Fitting a minibinder to a TetR family regulator

The site on this target, a TetR family transcriptional regulator from Desulfurobacteriaceae, poses a problem of mixed chemistry. Its helices present many leucines, valines and phenylalanines alongside serines, histidines and charged residues. A binder has to cover the oily surface while leaving polar groups with either a partner or access to water.

Target sequence: MKTREREILKRARKLFSEKGFYNLTVSDIVNSLGIARGTFYLYFKNKNDVYKRVLEELVLEISSKLKLLPRENPVDQLRENLRSLLSLFEEDRELALLILNHPHKLNPEFDRLIEEFFKKVYSLVEHSLLTGMKLGLVRSCNVQVVSRAIVGAFLETGKGIVEGKVNIDEAVEELVNLAFKGILEG

Starting binder, 64 residues: DDDDDDDFSSAVFGAMVAVFAFSLFFGGDAKLSQEEMSQMLLKILFDDDFDDDSIESIFDEYNE

The predicted pose of the binder on its target:
Amino acid sequence: MKTREREILKRARKLFSEKGFYNLTVSDIVNSLGIARGTFYLYFKNKNDVYKRVLEELVLEISSKLKLLPRENPVDQLRENLRSLLSLFEEDRELALLILNHPHKLNPEFDRLIEEFFKKVYSLVEHSLLTGMKLGLVRSCNVQVVSRAIVGAFLETGKGIVEGKVNIDEAVEELVNLAFKGILEG
Amino acid sequence: DDDDDDDFSSAVFGAMVAVFAFSLFFGGDAKLSQEEMSQMLLKILFDDDFDDDSIESIFDEYNE
Repeated sequence: MKTREREILKRARKLFSEKGFYNLTVSDIVNSLGIARGTFYLYFKNKNDVYKRVLEELVLEISSKLKLLPRENPVDQLRENLRSLLSLFEEDRELALLILNHPHKLNPEFDRLIEEFFKKVYSLVEHSLLTGMKLGLVRSCNVQVVSRAIVGAFLETGKGIVEGKVNIDEAVEELVNLAFKGILEG
Repeated sequence: DDDDDDDFSSAVFGAMVAVFAFSLFFGGDAKLSQEEMSQMLLKILFDDDFDDDSIESIFDEYNE
């Protein structure tokens, strides 16, 4: 890929982590790199386009650290996946700050992008639970309720880790226990 | 800044949740490579034409 495009994307990710989406401008990005505004528009339509590209690269980066669970004896891989995921909050400052800098609702185009993204996130979580039930790995449950509990648990656990209030090793074990004792046994 | 995370998580955190949820139940027996998993997740999350029926069909196909 083009070197200038990569430089813009890398710098934008850093600036998003520091300022959040709402406060960051195209001018901030181009001034930080010492490039013309027109150069930015050769590669990106607007800052929403850049943010979407950052999210896509983060999905690729995060998925590279996880492995699919085996149907037999999934617990060890679940622990490894949770540890890899939660460790990113300590090991990747930019990622941690990107999570903590919440978007504001003052940008209608960005609000639609985020709304559509989360519809897909919840659809993915719900279908993962439904598949788990078909495979006999997840007890019968209300997937709309459980999916929200899962998303909420990850949000609060991750926030606690960044704030220094939650230990990663303890969080991994508690979340695994919640998943297996709260879902498989009851 | 106020902390409003009771009702909302960042899109980045949503991406982490989506990747984790996908890894839980999409199936070791589906024989997906890491690269195939990553590309499928990008399609699910960011392709406007990839709706809930498409997501359901993928889960049915790979976990029958």

All structures here are computed, and each reported effect rests on a model's assessment of the interface, not on a measurement. Edits are always in the binder, and each mutant is made from and compared with the working design, the best so far.

1. What does changing M to Y at position 16 and F to H at position 59 do to target engagement? Result: Weaker engagement is predicted. Binder M16 normally sits among the target's I62, L85, L88, F89 and I99, while binder F59 rests on target L124, H127 and S128. The mutant cannot be placed reliably, so its contacts are unknown. Tyrosine may crowd the first site, or histidine may cover the second poorly. The starting design stays.

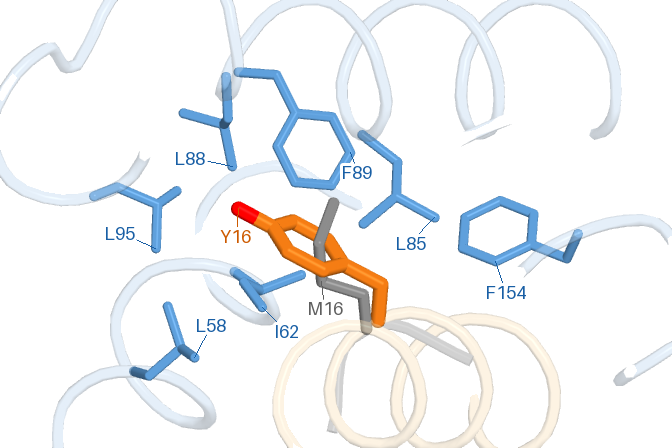
M to Y at position 16, with the old side chain gray, the new one orange and target residues, including I62, L85 and F89, blue. Dashes in these pictures mark polar contacts in a single prediction; only those that persist from model to model count as bonds in the text.

2. Does the mutant with A to K at position 18 and Q to E at position 34 enhance predicted binding? Result: No, it reduces it greatly. Binder A18 lies against target V121, and binder Q34 hydrogen-bonds to the target backbone at S63 and L66. No dependable model of the new complex emerges. Lysine plausibly buries a charge, and glutamate cannot donate hydrogen bonds as glutamine does, so either could be responsible. Both are dropped.

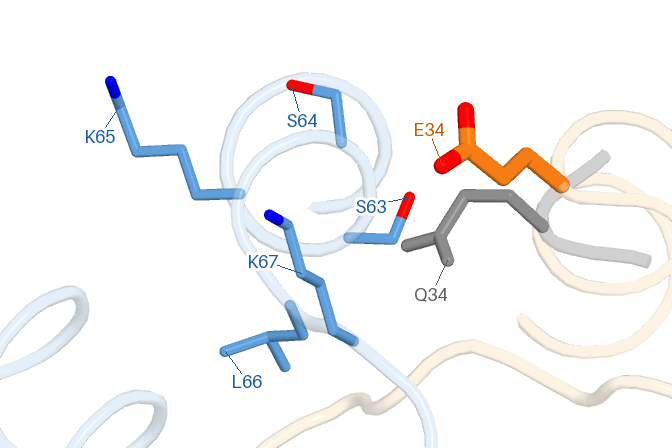
Q to E at position 34, with target S63, S64 and L66.

3. Do F to L at position 13 and L to Q at position 24 render the binder less effective? Result: No, it is predicted to be more effective. In the first helix, L13 keeps phenylalanine's contacts with target F89, I99 and L155, and trades F154 for G158 and K159. Binder Q24 settles against target L69, which leucine only grazes. Binder F8 also gains target Y51, H102 and F110, suggesting a shift in how the binder sits. Both edits enter the working design, sharing the credit.

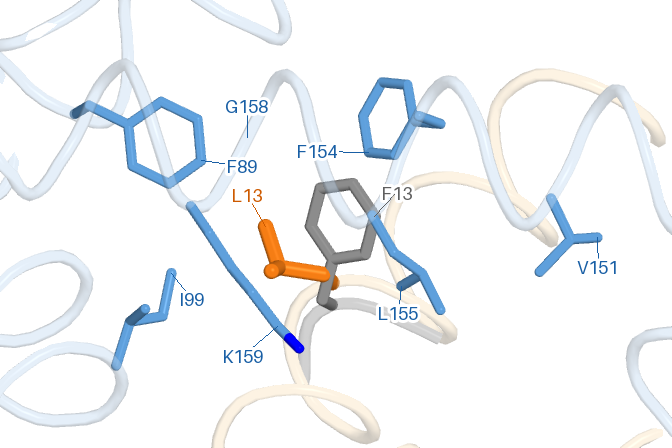
F to L at position 13, with target F89, I99, F154, L155 and K159.

4. What is the net effect of S to G at position 10 with L to K at position 42? Result: A net loss in predicted binding. Glycine gives up most of serine's contact with target F118 and may loosen the first helix. In the second helix, K42 forms a salt bridge with target E56 but loses leucine's contact with V59. This mutant cannot separate the two effects, and it is set aside.

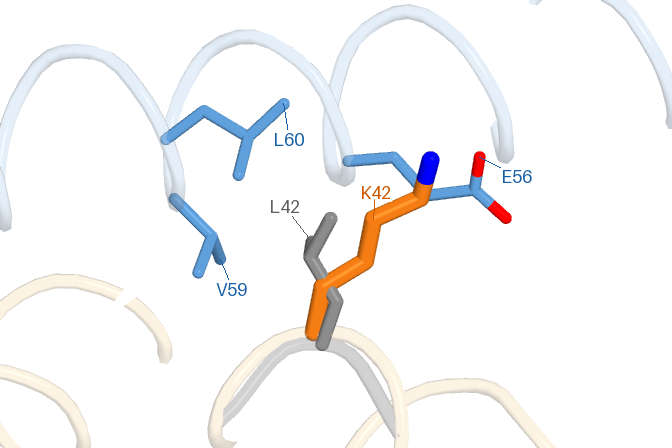
L to K at position 42, with target E56, V59 and L60.

5. Before D to Y at position 5, F to V at position 8 and G to D at position 27 go on the order sheet, do they hurt? Result: Yes, predicted binding suffers. The binder's loop residue F8 reaches target Y51, H102 and F110, whereas neither V8 nor Y5 holds a lasting contact. Binder D27 gains a salt bridge to target R71. Losing the ring at position 8 is a likely but unproven cause. None is kept.

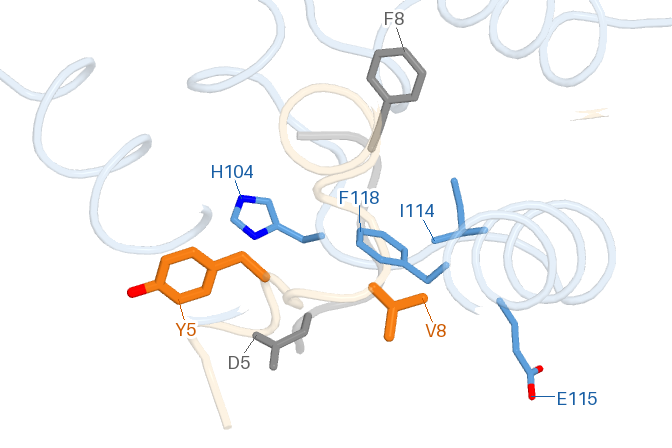
F to V at position 8 and D to Y at position 5, with the old binder overlaid on the new pose and target H104, I114, E115 and F118.

6. What consequence for engagement follows from A to M at position 21, I to Q at position 44 and D to Y at position 52? Result: Weaker engagement is expected. Binder M21 reaches beyond target V125 to L129 and I150. However, Q44 loses a backbone hydrogen bond to target K120, and Y52 loses aspartate's hydrogen bonds to target S123 and H127. The polar losses may outweigh the added packing. The working design stands.

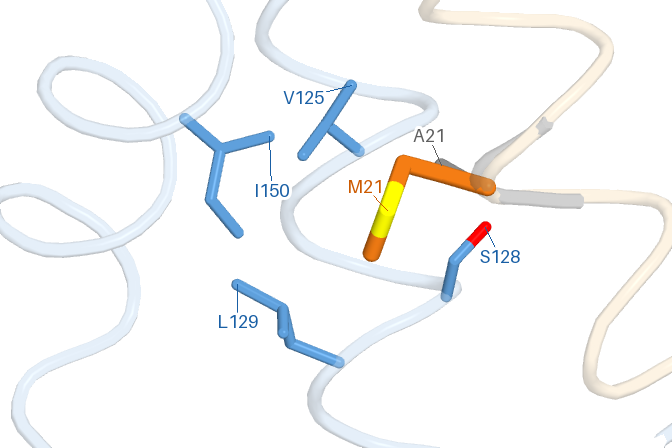
A to M at position 21, with target V125, S128, L129 and I150.

7. Does D to A at position 29 with L to K at position 42 enhance modelled binding? Result: Yes, it does. Binder D29 only brushes target R71, while alanine rests on target L135, a suitably nonpolar partner. Binder K42 makes little contact with target E56 and L60, where leucine sits more closely. The new alanine contact may explain the gain, but neither edit is isolated. Both are carried forward.

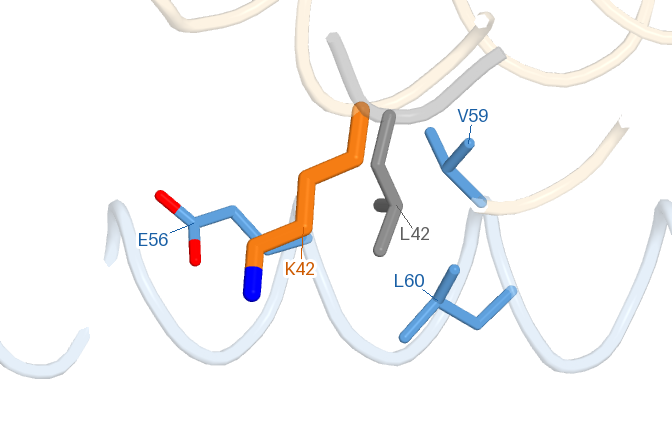
L to K at position 42, shown beside target E56, V59 and L60.

8. Does S to G at position 10, on its own, make the binder less effective? Result: Yes, less effective in the prediction. Binder S10 now touches target F118 and hydrogen-bonds to K159, while glycine merely skims F118 and L155. Lost side-chain contact and a more flexible helix are plausible causes, and could also account for mutant 4. Serine stays.

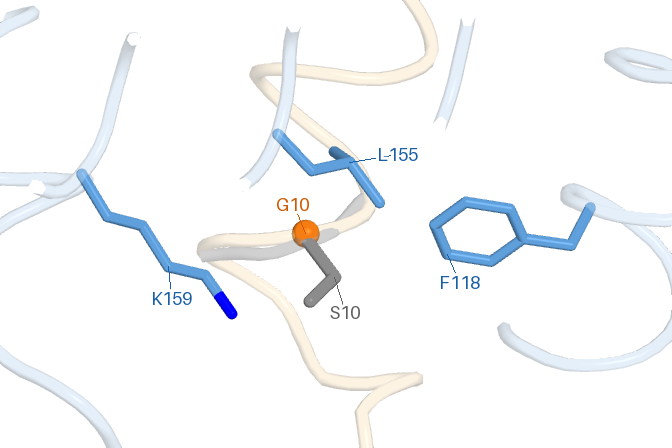
S to G at position 10, with target F118, L155 and K159.

9. What is the net effect of altering G to Y at position 28? Result: A net gain in computed binding. Near the end of the first helix, glycine hardly meets target L68. Tyrosine lies against target L69, P74, L135 and L137 and hydrogen-bonds to the backbone of R71. A ring with a polar tip appears well suited to this patch of nonpolar side chains and accessible loop backbone. Y28 joins the working design.

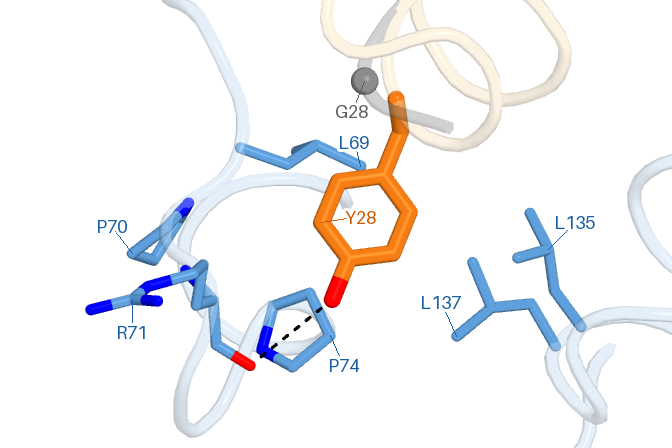
G to Y at position 28, with target L69, R71, P74, L135 and L137.

10. If D to Y at position 6 goes on the order sheet, does it hurt? Result: No, it is predicted to be essentially neutral. This loop position exchanges a salt bridge with target K105 for packing against F118 and L155 and a hydrogen bond to Y122. Binder S9 loses its hydrogen bonds to target H102, so gains and losses may cancel. The working design is unchanged.

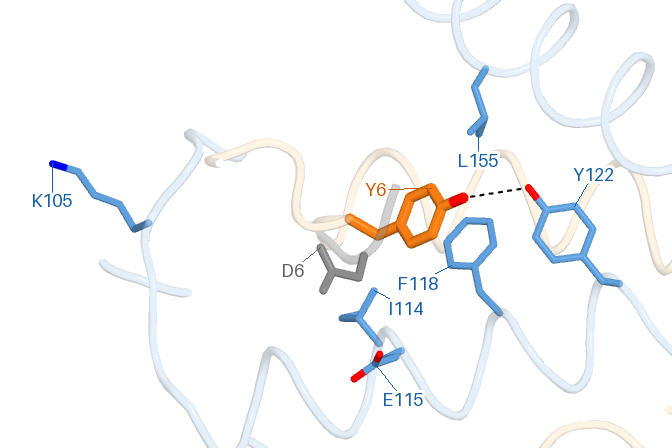
D to Y at position 6, with target K105, F118, Y122 and L155.

11. How does engagement respond to D to E at position 48 and I to V at position 55? Result: Little or no change is predicted. Binder E48 loses aspartate's salt bridge to target K52, a pairing that may be worth little on a flexible loop. Position 55, in the third helix, scarcely reaches the target with either side chain. Neither edit is kept.

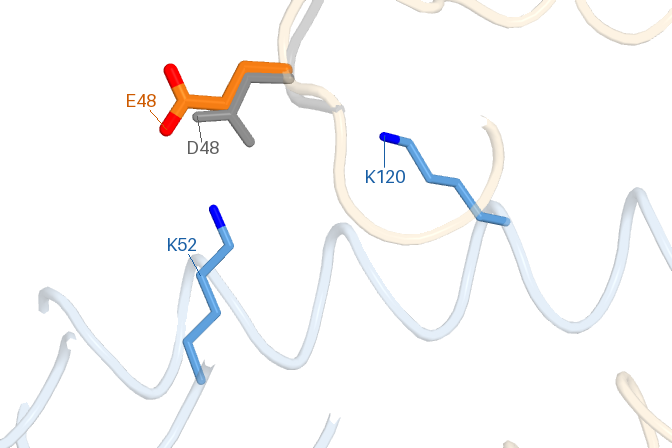
D to E at position 48, with target K52 and K120.

12. Do F to Y at position 59 and E to G at position 64 enhance predicted binding? Result: No, they reduce it. Binder Y59 retains the contacts with target L124, H127 and S128 and adds hydrogen bonds to S128 and the L124 backbone. The binder's last residue loses a backbone hydrogen bond to target K134. The contacts do not clearly explain the decline, though taking a hydroxyl out of water has a cost. Both are dropped.

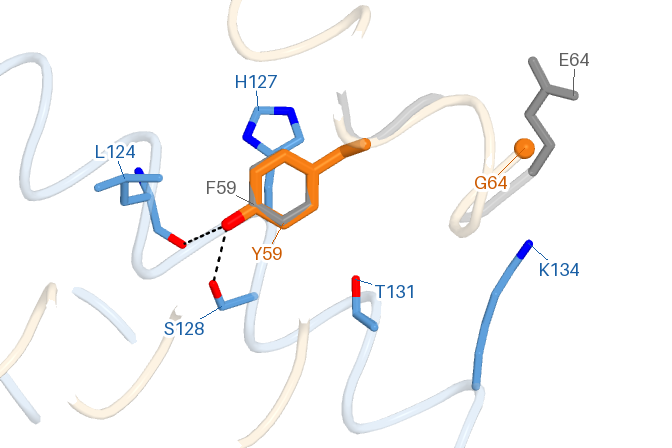
F to Y at position 59 and E to G at position 64, with target L124, H127, S128 and K134.

13. Does S to P at position 38 render the binder less effective? Result: Yes, it is predicted to be far less effective. Proline actually touches target L60 and S63 more than serine does. But it lacks the backbone NH that a helix relies on and may distort the second helix. The distant binder residue F8 also loses target L55 and H102, suggesting a wider disturbance. Serine stays.

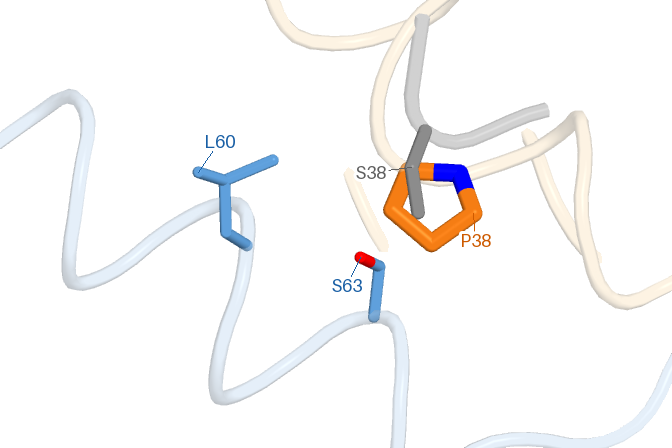
S to P at position 38, with target L60 and S63.

14. What is the net effect of F to L at position 22? Result: A large net loss in predicted binding. Both side chains meet target L124 from the first helix, but the backbone hydrogen bond to target S128 passes from binder position 22 to 21, and positions 7 to 9 lose some contacts. These changes hardly explain so large a drop; the ring may also support the binder's own fold. Phenylalanine stays.

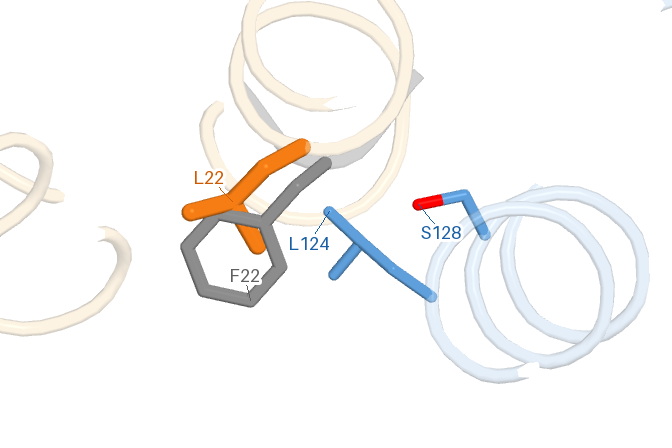
F to L at position 22, with target L124 and S128.

15. Before V to D at position 19 is ordered, does it hurt? Result: Yes, modelled binding suffers. In the first helix, valine fits against target V59, I62 and S63. Aspartate gains hydrogen bonds to S63 but loses V59, and they probably cannot repay the cost of placing a charge beside I62. Valine stays.

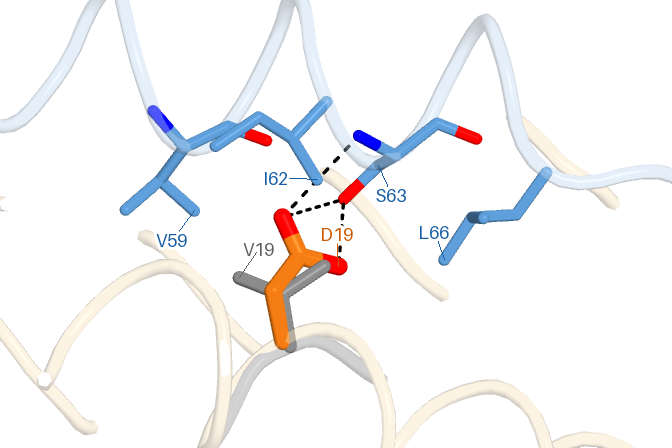
V to D at position 19, with target V59, I62, S63 and L66.

16. What do D to Y at position 6, V to I at position 12 and E to K at position 56 mean for engagement? Result: Stronger engagement is predicted. Binder Y6 again trades target K105 for F118 and Y122. The larger I12 adds target L98 to L58 and I99, and binder K56 leans more fully on target H127. Since Y6 alone is neutral, the gain probably involves one or both of its companions. All three are kept.

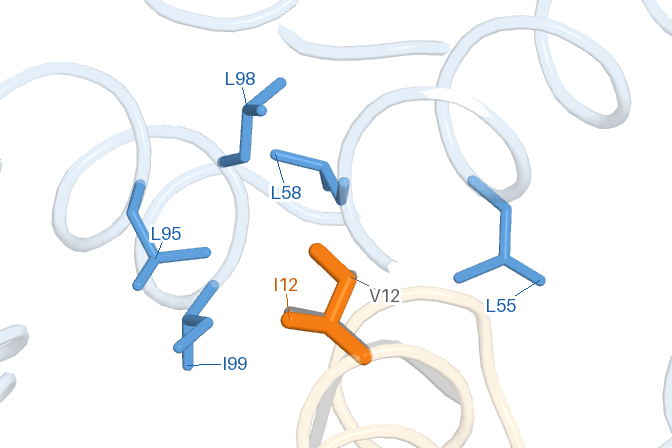
V to I at position 12, with target L58, L98 and I99.

Mutant 16 is the best design overall, and is predicted to bind far better than the start.

Final sequence: DDDDDYDFSSAILGAMVAVFAFSQFFGYAAKLSQEEMSQMLKKILFDDDFDDDSIKSIFDEYNE

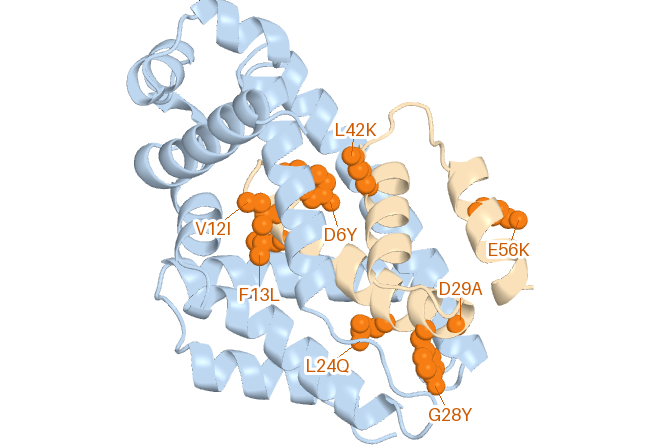
The whole final complex, with the target pale blue, the binder pale orange and side chains that differ from the start as orange spheres.

The predictions favor a largely nonpolar first helix, with binder I12, L13, M16, V19, F20 and F25 covering the target's oily surface. They favor phenylalanine over leucine at position 22, serine over glycine at 10, and tyrosine at 28, where it both packs and hydrogen-bonds. Combined edits suggest, less firmly, keeping a ring at 8 and alanine at 18 and 29. Binder L45, F46 and F59 extend the nonpolar contact from the other helices, while the salt bridge at 48 appears dispensable. The predictions disfavor proline at 38, aspartate at 19 and possibly lysine at 18. Added hydrogen bonds alone are no assurance of a predicted gain, especially where they bring a polar group onto a nonpolar patch.